# Substitutions in a nanobody against a gamma-glutamylcyclotransferase family protein

The target was a gamma-glutamylcyclotransferase family protein from Cyclonatronum.

Target sequence: MKHLVFVYGTLKKGYHNHHLLDGADFVGVSEVMGYELWDLGPYPGIRPAAEAGSAVQVEIYAVDVLTLSLLDGLEGFIAADNPDNYYDRVLTRDKQRRQGWIYVLRESVLHTFQLTKKARKVQDGRY

Starting nanobody, numbered sequentially along the chain: EVQLVESGGGLVQAGGSLRLSCVASGITLSKFGVAWYRQPPGNERDWVATISNDTTYYADSVKGRFTVSRDNAKNTLYLQMNSLEPEDTATYYCWDEKRAIWGQGTLVTVSS

The two are predicted to dock like this:
């Protein structure tokens, strides 16, 4: 069974974590609405946007369950609603209404980067 | 000072074993995304293994031969390497994804 995963950061082609997708099928490039993109320095994160028109550019990969587990490990997703998650893995839809997973940065994590002035909003939604 | 320091590298015959250590100082190793990478001579760094919230992940080339583990009391990441092959020759690096910190590396040479 394959899962669609929307990636917007260090898993994108040309970035240092992309090799973790070596066994995955590239589906295409798209956008996911309703999120704002934050550059934290060494990696990015997204948060639900205040404005509905905000978009994040994503690459889409079809992955098996073993690869999805590896991505969960990389991102620090333990389980739905777990308070110790670093990113939450949530279902969303791209502009073509394809359903897939995306990693949303926990608000408390973004706050720690904001306190050290390392977090910057990425206006065009492209990391 | 914040740093990751690898040790345990050396020269070993094919078929042998080594255990690498990576000690973190100045910070506590992250709960998620703590990993070993290796850089063969003249090549890019390749992912080897990750430990994240007690779950372990391995590159296909090392599955069944290498074991990643951690000891939180010692703030240390380990890589047990068995059945070593000449292709395992590389500088091995410890990586903490969430802190974006690399170690200095330890050289492993596997002779035929």
């Amino acid at each position: 069974m394959k899962h669609l995963v929307f990636v917007y950061g260090t898993l994108k082609k040309g970035y240092h974590n992309h090799h973790l997708l070596d066994g995955a099928d590239f589906v295409g490039v798209s956008e996911v609405m309703g999120y704002e993109l934050w550059d934290l320095g060494p990696y990015p994160g997204i948060r639900p946007a205040a404005e509905a028109g905000s978009a994040v550019q994503v690459e889409i990969y079809a992955v098996d369950v073993l690869t999805l587990s590896l991505l969960d490990g990389l991102e620090g997703f333990i389980a739905a609603d777990n308070p110790d998650n670093y990113y939450d893995r949530v279902l969303t839809r791209d502009k073509q209404r394809r359903q897939g997973w995306i990693y949303v940065l926990r608000e408390s994590v973004l706050h720690t980067f904001q306190l050290t002035k390392k977090a910057r909003k990425v206006q065009d939604g492209r990391y | 000072e914040v740093q990751l320091v690898e040790s345990g590298g050396g020269l070993v015959q094919a078929g042998g074993s080594l255990r690498l250590s990576c000690v973190a100082s100045g910070i506590t190793l992250s709960k998620f995304g703590v990993a070993w990478y290796r850089q063969p001579p003249g090549n890019e760094r390749d992912w080897v293994a990750t430990i994240s919230n007690d779950t372990t992940y391995y590159a296909d080339s090392v599955k069944g031969r290498f074991t990643v583990s951690r000891d939180n009391a010692k703030n240390t990441l380990y890589l047990q390497m068995n059945s070593l092959e000449p292709e395992d020759t590389a500088t091995y690096y410890c990586w903490d994804e969430k802190r974006a910190i690399w170690g200095q590396g330890t050289l492993v040479t596997v002779s035929s």

All structures and binding effects described here were computed, and none was measured.

1. We began with Y57→V in the nanobody's CDR2, where the tyrosine lay against target S69, L70 and G73 and hydrogen-bonded to the S69 backbone. The candidate ranked worse than the starting nanobody, which remained the working design. Valine touched only target L70, probably lacking the reach for more.

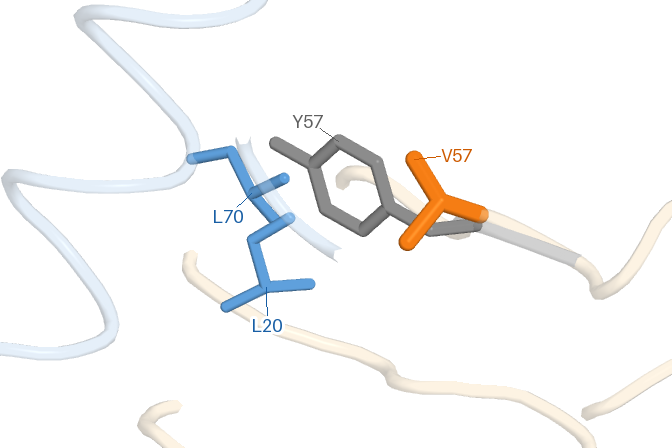
Y57→V near target L20 and L70, old binder laid onto the new pose, with the old side chain gray, the new one orange and target residues blue. Throughout, dashed lines are the polar contacts of just the one model drawn; the text goes by what most predictions agree on, which may be fewer bonds.

2. Next came G33→A/S52→K/E97→P, one in each CDR. G33 grazed target G73, S52 hydrogen-bonded to that glycine's backbone, and E97 bonded to target N17 and touched L74. Predicted binding was far worse. The nanobody adopted another pose, with A33 and P97 on target Y15 and K52 salt-bridged to target D39, suggesting that the original site no longer fitted.

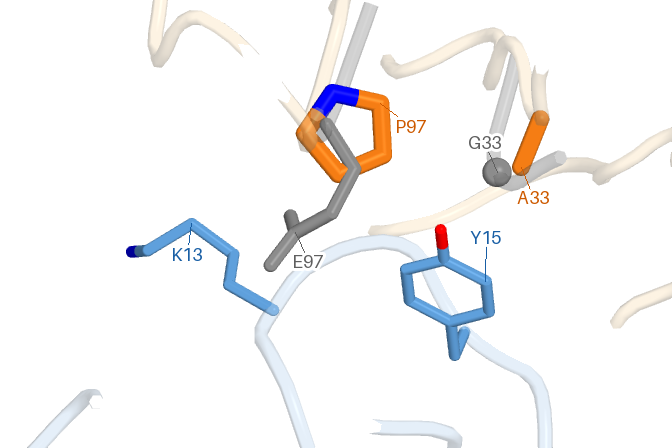
E97→P/G33→A with target K13 and Y15, old binder laid onto the new pose.

3. F32→D/Y57→F/E97→L replaced the CDR1 ring resting on target G76, I78 and Y86, along with the residues bonded to target S69 and N17. This candidate ranked far worse. No reliable pose emerged, and the blame could not be divided among the three.

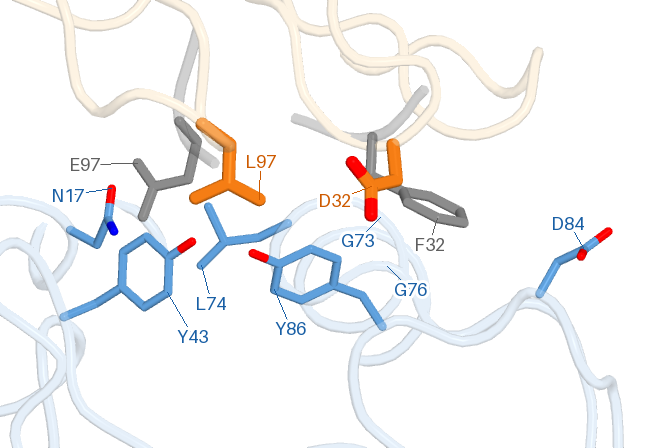
E97→L/F32→D on the earlier pose, with target N17, Y43 and Y86.

4. E97→S changed only the CDR3 glutamate that met target N17 and L74. The predicted effect was strongly negative, and the nanobody could not be placed with confidence. Serine was probably too short to take over the hydrogen bond.

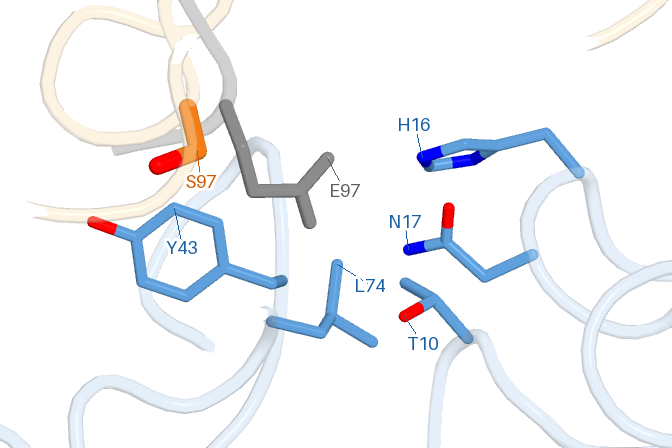
E97→S on the earlier pose, with target H16, N17 and L74.

5. In F32→V/S52→Y/Y57→E, the old residues covered target G76, I78 and Y86 and the helix from S69 to G73. The candidate was predicted to bind much more weakly, with no dependable pose. Tyrosine may have crowded target G73, though it was not tested alone.

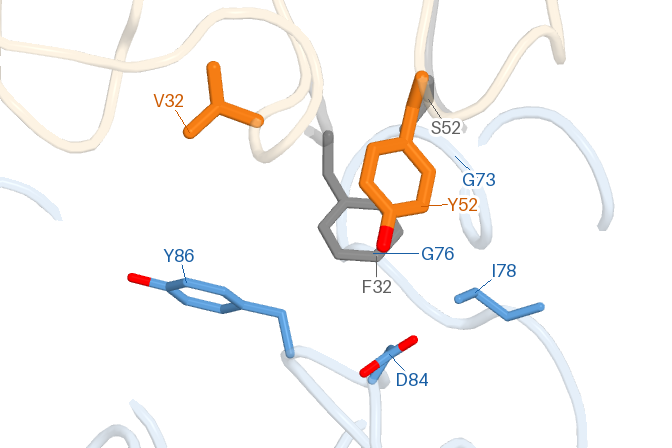
S52→Y/F32→V on the earlier pose, with target G73, G76 and Y86.

6. W95→N altered a CDR3 tryptophan that only brushed target H16. It was predicted to destabilize the complex greatly, leaving the pose uncertain. So faint a contact did not explain this, but the ring may have supported the nanobody's own loop.

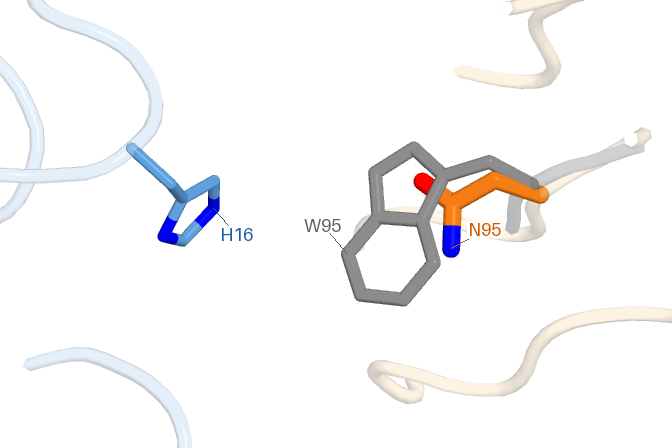
W95→N on the earlier pose, with target H16.

7. F32→L/N53→G/K98→I changed both residues touching target I78, plus a CDR3 lysine. That lysine lay on target Y86 and hydrogen-bonded to Y43 and the L74 and E75 backbones. The candidate ranked far worse. Without a trustworthy pose, the cause stayed open.

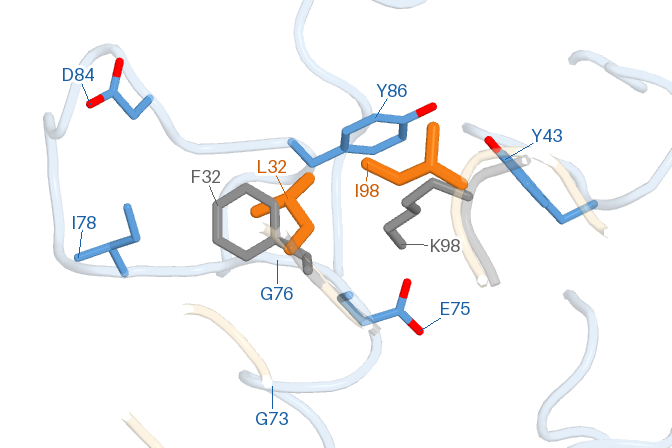
K98→I/F32→L on the earlier pose, with target Y43, E75 and Y86.

8. K31→R/F32→S/E97→V involved a CDR1 salt bridge to target D84, the neighboring phenylalanine's packing and the bond to target N17. The predicted effect was heavily negative, and no pose was convincing. Losing E97 might have sufficed, as in candidate 4.

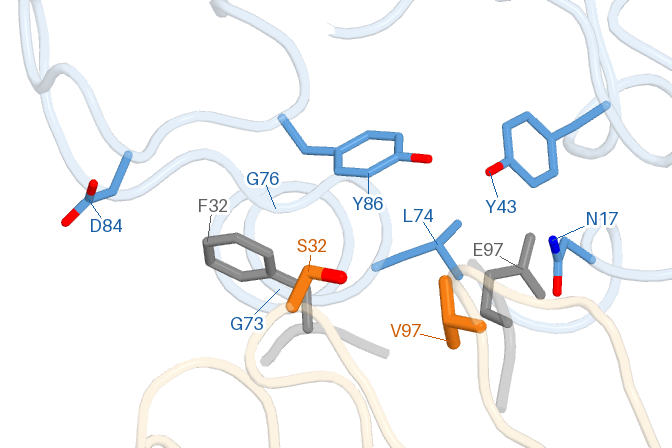
E97→V/F32→S on the earlier pose, with target N17, G76 and Y86.

9. S52→A/Y57→K/K98→R replaced residues bonded to the target backbone at G73, S69 and L74–E75, respectively. This candidate was predicted to bind more tightly and became the working design. In a shifted pose, A52 nestled against target L70 and G73, while K57 lay along target L20 and L70 and bonded to the D22 backbone. R98 formed a salt bridge with target E75 and touched Y43 and Y86. A closer fit to the hydrophobic helix surfaces may have helped, but no substitution could be credited alone.

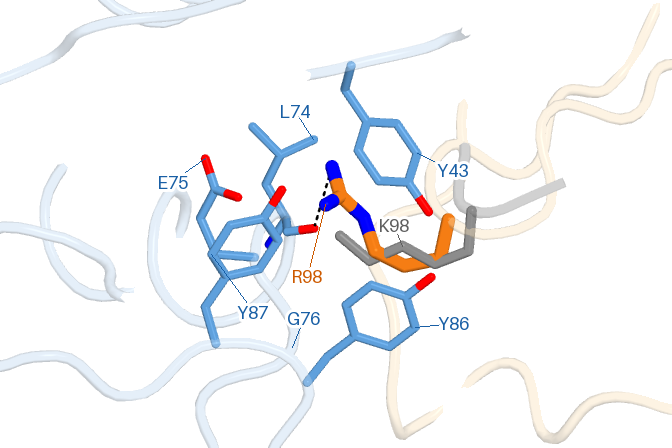
K98→R with target Y43, L74, E75 and Y86.

10. K57→R/E97→P/A100→W changed that new lysine, the glutamate now bonded to both target H16 and N17, and a CDR3 alanine on target P42. It ranked far below the working design. R57 traded target D22 for a bond to T67, and W100 added contact with target H16. Proline could not supply the glutamate's hydrogen bonds, a likely cost.

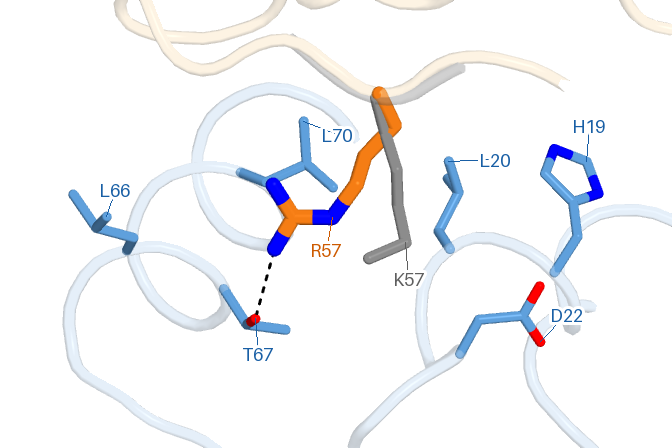
K57→R with target L20, D22, T67 and L70.

11. Then came G33→H/A52→L/A100→I. G33 shared a backbone hydrogen bond with target G73, A52 touched target L70 and G73, and A100 met target P42. Predicted binding was far worse, with no credible pose. Three larger side chains may have overfilled close contacts.

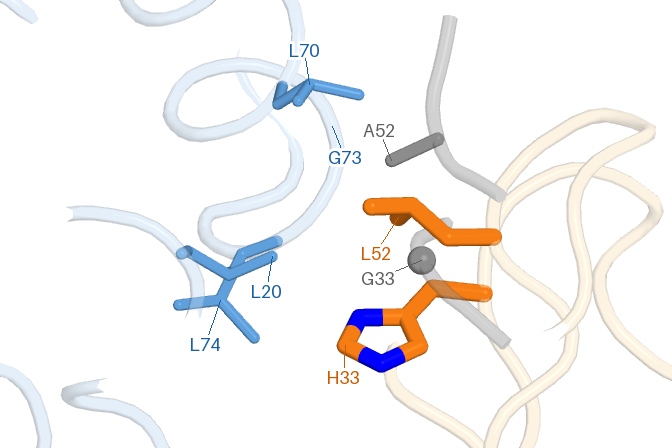
A52→L/G33→H with target L20, L70, G73 and L74.

12. F32→G removed the CDR1 side chain lying on target G76 and Y86. The substitution was predicted to stabilize the complex and was carried into the working design. Glycine only skimmed target G73. Nanobody N53 gained a hydrogen bond to target S69, while the G33 backbone bond and the R98 salt bridge disappeared. Those contacts did not readily explain the gain, though a more flexible CDR1 may have helped.

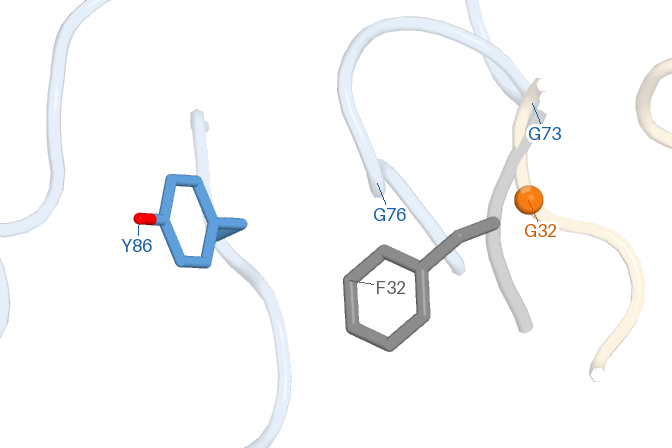
F32→G with target G73, G76 and Y86.

13. A52→V enlarged the residue facing target L70 and G73. The candidate was predicted to bind far more weakly. Valine kept both contacts, but neighboring N53 lost its hold on target G73 and a bond to S69. The branched side chain probably wedged CDR2 away from the helix.

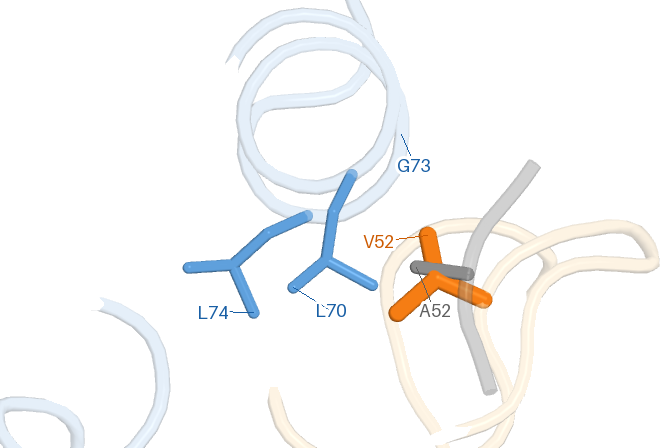
A52→V with target L70, G73 and L74.

14. R98→E reversed the charge of a residue that lay on target Y86 and bonded through its backbone to target Y43. It ranked far worse. Glutamate lost both contacts and merely grazed target H19, perhaps because target E75 repelled it from the old site.

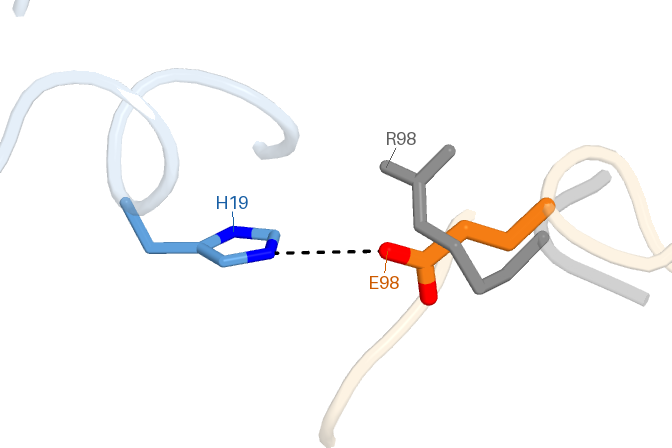
R98→E with target H19, old binder laid onto the new pose.

15. T50→V/A52→V/K57→Y changed three CDR2 residues that together covered target L20, D22, L70 and G73. The predicted effect was negative. In a different pose, V50 met target P42, V52 met target Y43 and Y86, and Y57 bonded to target N17. This new footprint apparently did not make up for the old one.

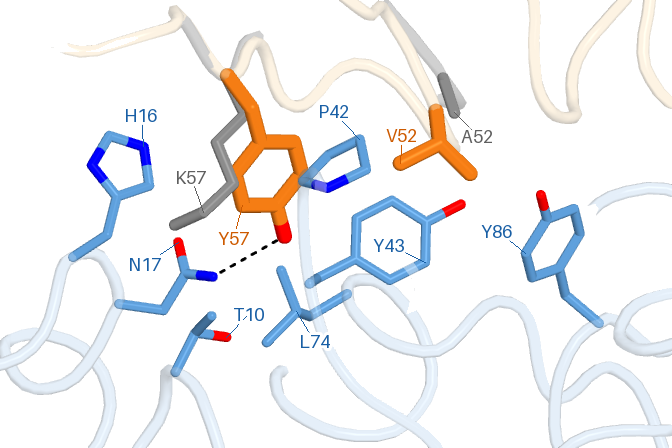
K57→Y/A52→V with target N17, P42, Y43 and Y86, old binder laid onto the new pose.

16. G32→F/E97→P/R98→A restored a ring where glycine skimmed target G73, and replaced the side chains meeting target H16, N17 and Y86. The candidate ranked far worse. F32 touched target G76, and A98 kept the backbone bond to target Y43 but lost Y86. P97 retained only target L74, so the missing hydrogen bonds were again a plausible cause.

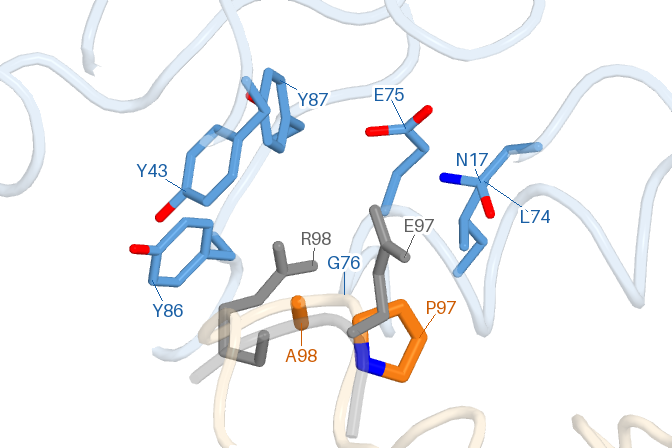
E97→P/R98→A with target N17, Y43, L74 and Y86.

17. R98→L put a hydrophobic side chain in place of the arginine contacting target Y43 and Y86. Predicted binding was essentially unchanged, and the working design kept arginine. Leucine preserved both contacts and also touched target E75, suggesting that packing and the backbone bond mattered more than positive charge.

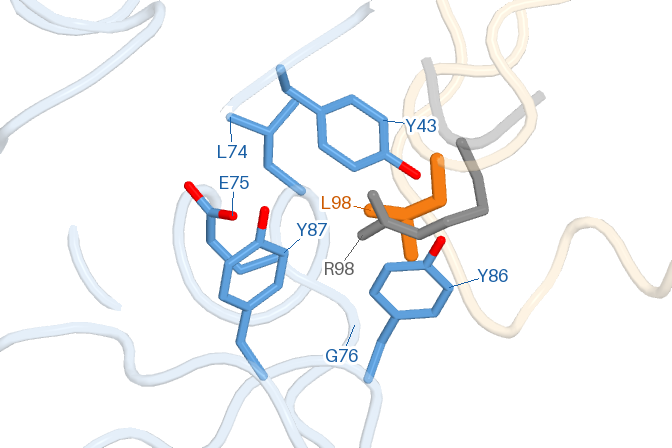
R98→L with target Y43, E75 and Y86.

18. A52→F introduced an aromatic ring where alanine met target L70 and G73. It was predicted to destabilize the complex severely, and no reliable pose was found. As with valine, there was probably too little room against the helix.

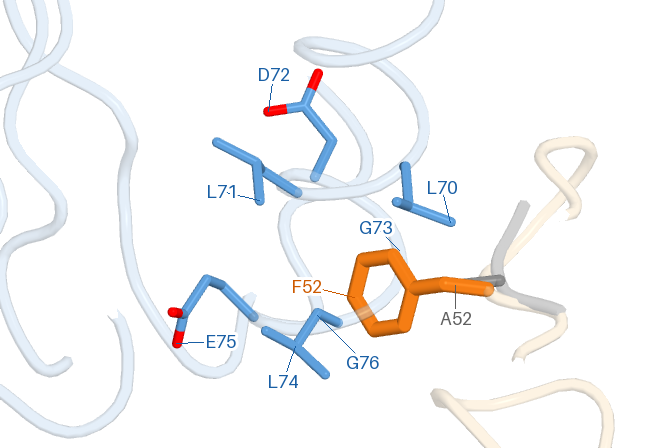
A52→F on the earlier pose, with target L70 through G76.

The best design was candidate 12, carrying F32→G/S52→A/Y57→K/K98→R. It ranked far better than the starting nanobody and had a confidently predicted interface.

Final sequence: EVQLVESGGGLVQAGGSLRLSCVASGITLSKGGVAWYRQPPGNERDWVATIANDTTKYADSVKGRFTVSRDNAKNTLYLQMNSLEPEDTATYYCWDERRAIWGQGTLVTVSS

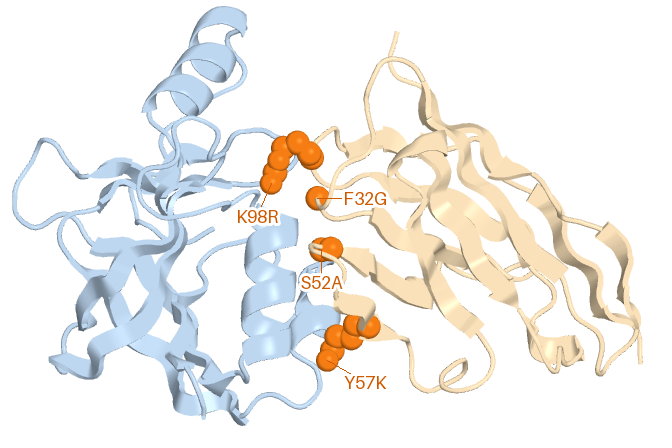
The final complex, target pale blue and nanobody pale orange, with side chains that differ from the start as orange spheres.

For this target, the predictions favored a CDR2 lying close against the helix bearing S69, L70 and G73. That meant a small residue at nanobody position 52, with polar N53 bonding to target S69. Nanobody K57 spanned target L20 and L70 to reach D22, although lysine was never introduced alone. Nanobody W47, T50 and T55 completed the cover of target H19, L20 and L70, and glycine was preferred to phenylalanine at CDR1 position 32.

In CDR3, the predictions favored E97 for hydrogen bonds to target H16 and N17, since every candidate lacking it ranked far worse. Nanobody position 98 accepted arginine or leucine, each lying on target Y86 with a backbone bond to Y43, and A100 rested on target P42. The nanobody changes they argued against were anything bulkier than alanine at 52, a negative charge at 98, replacing E97, and exchanging W95 for a small polar residue.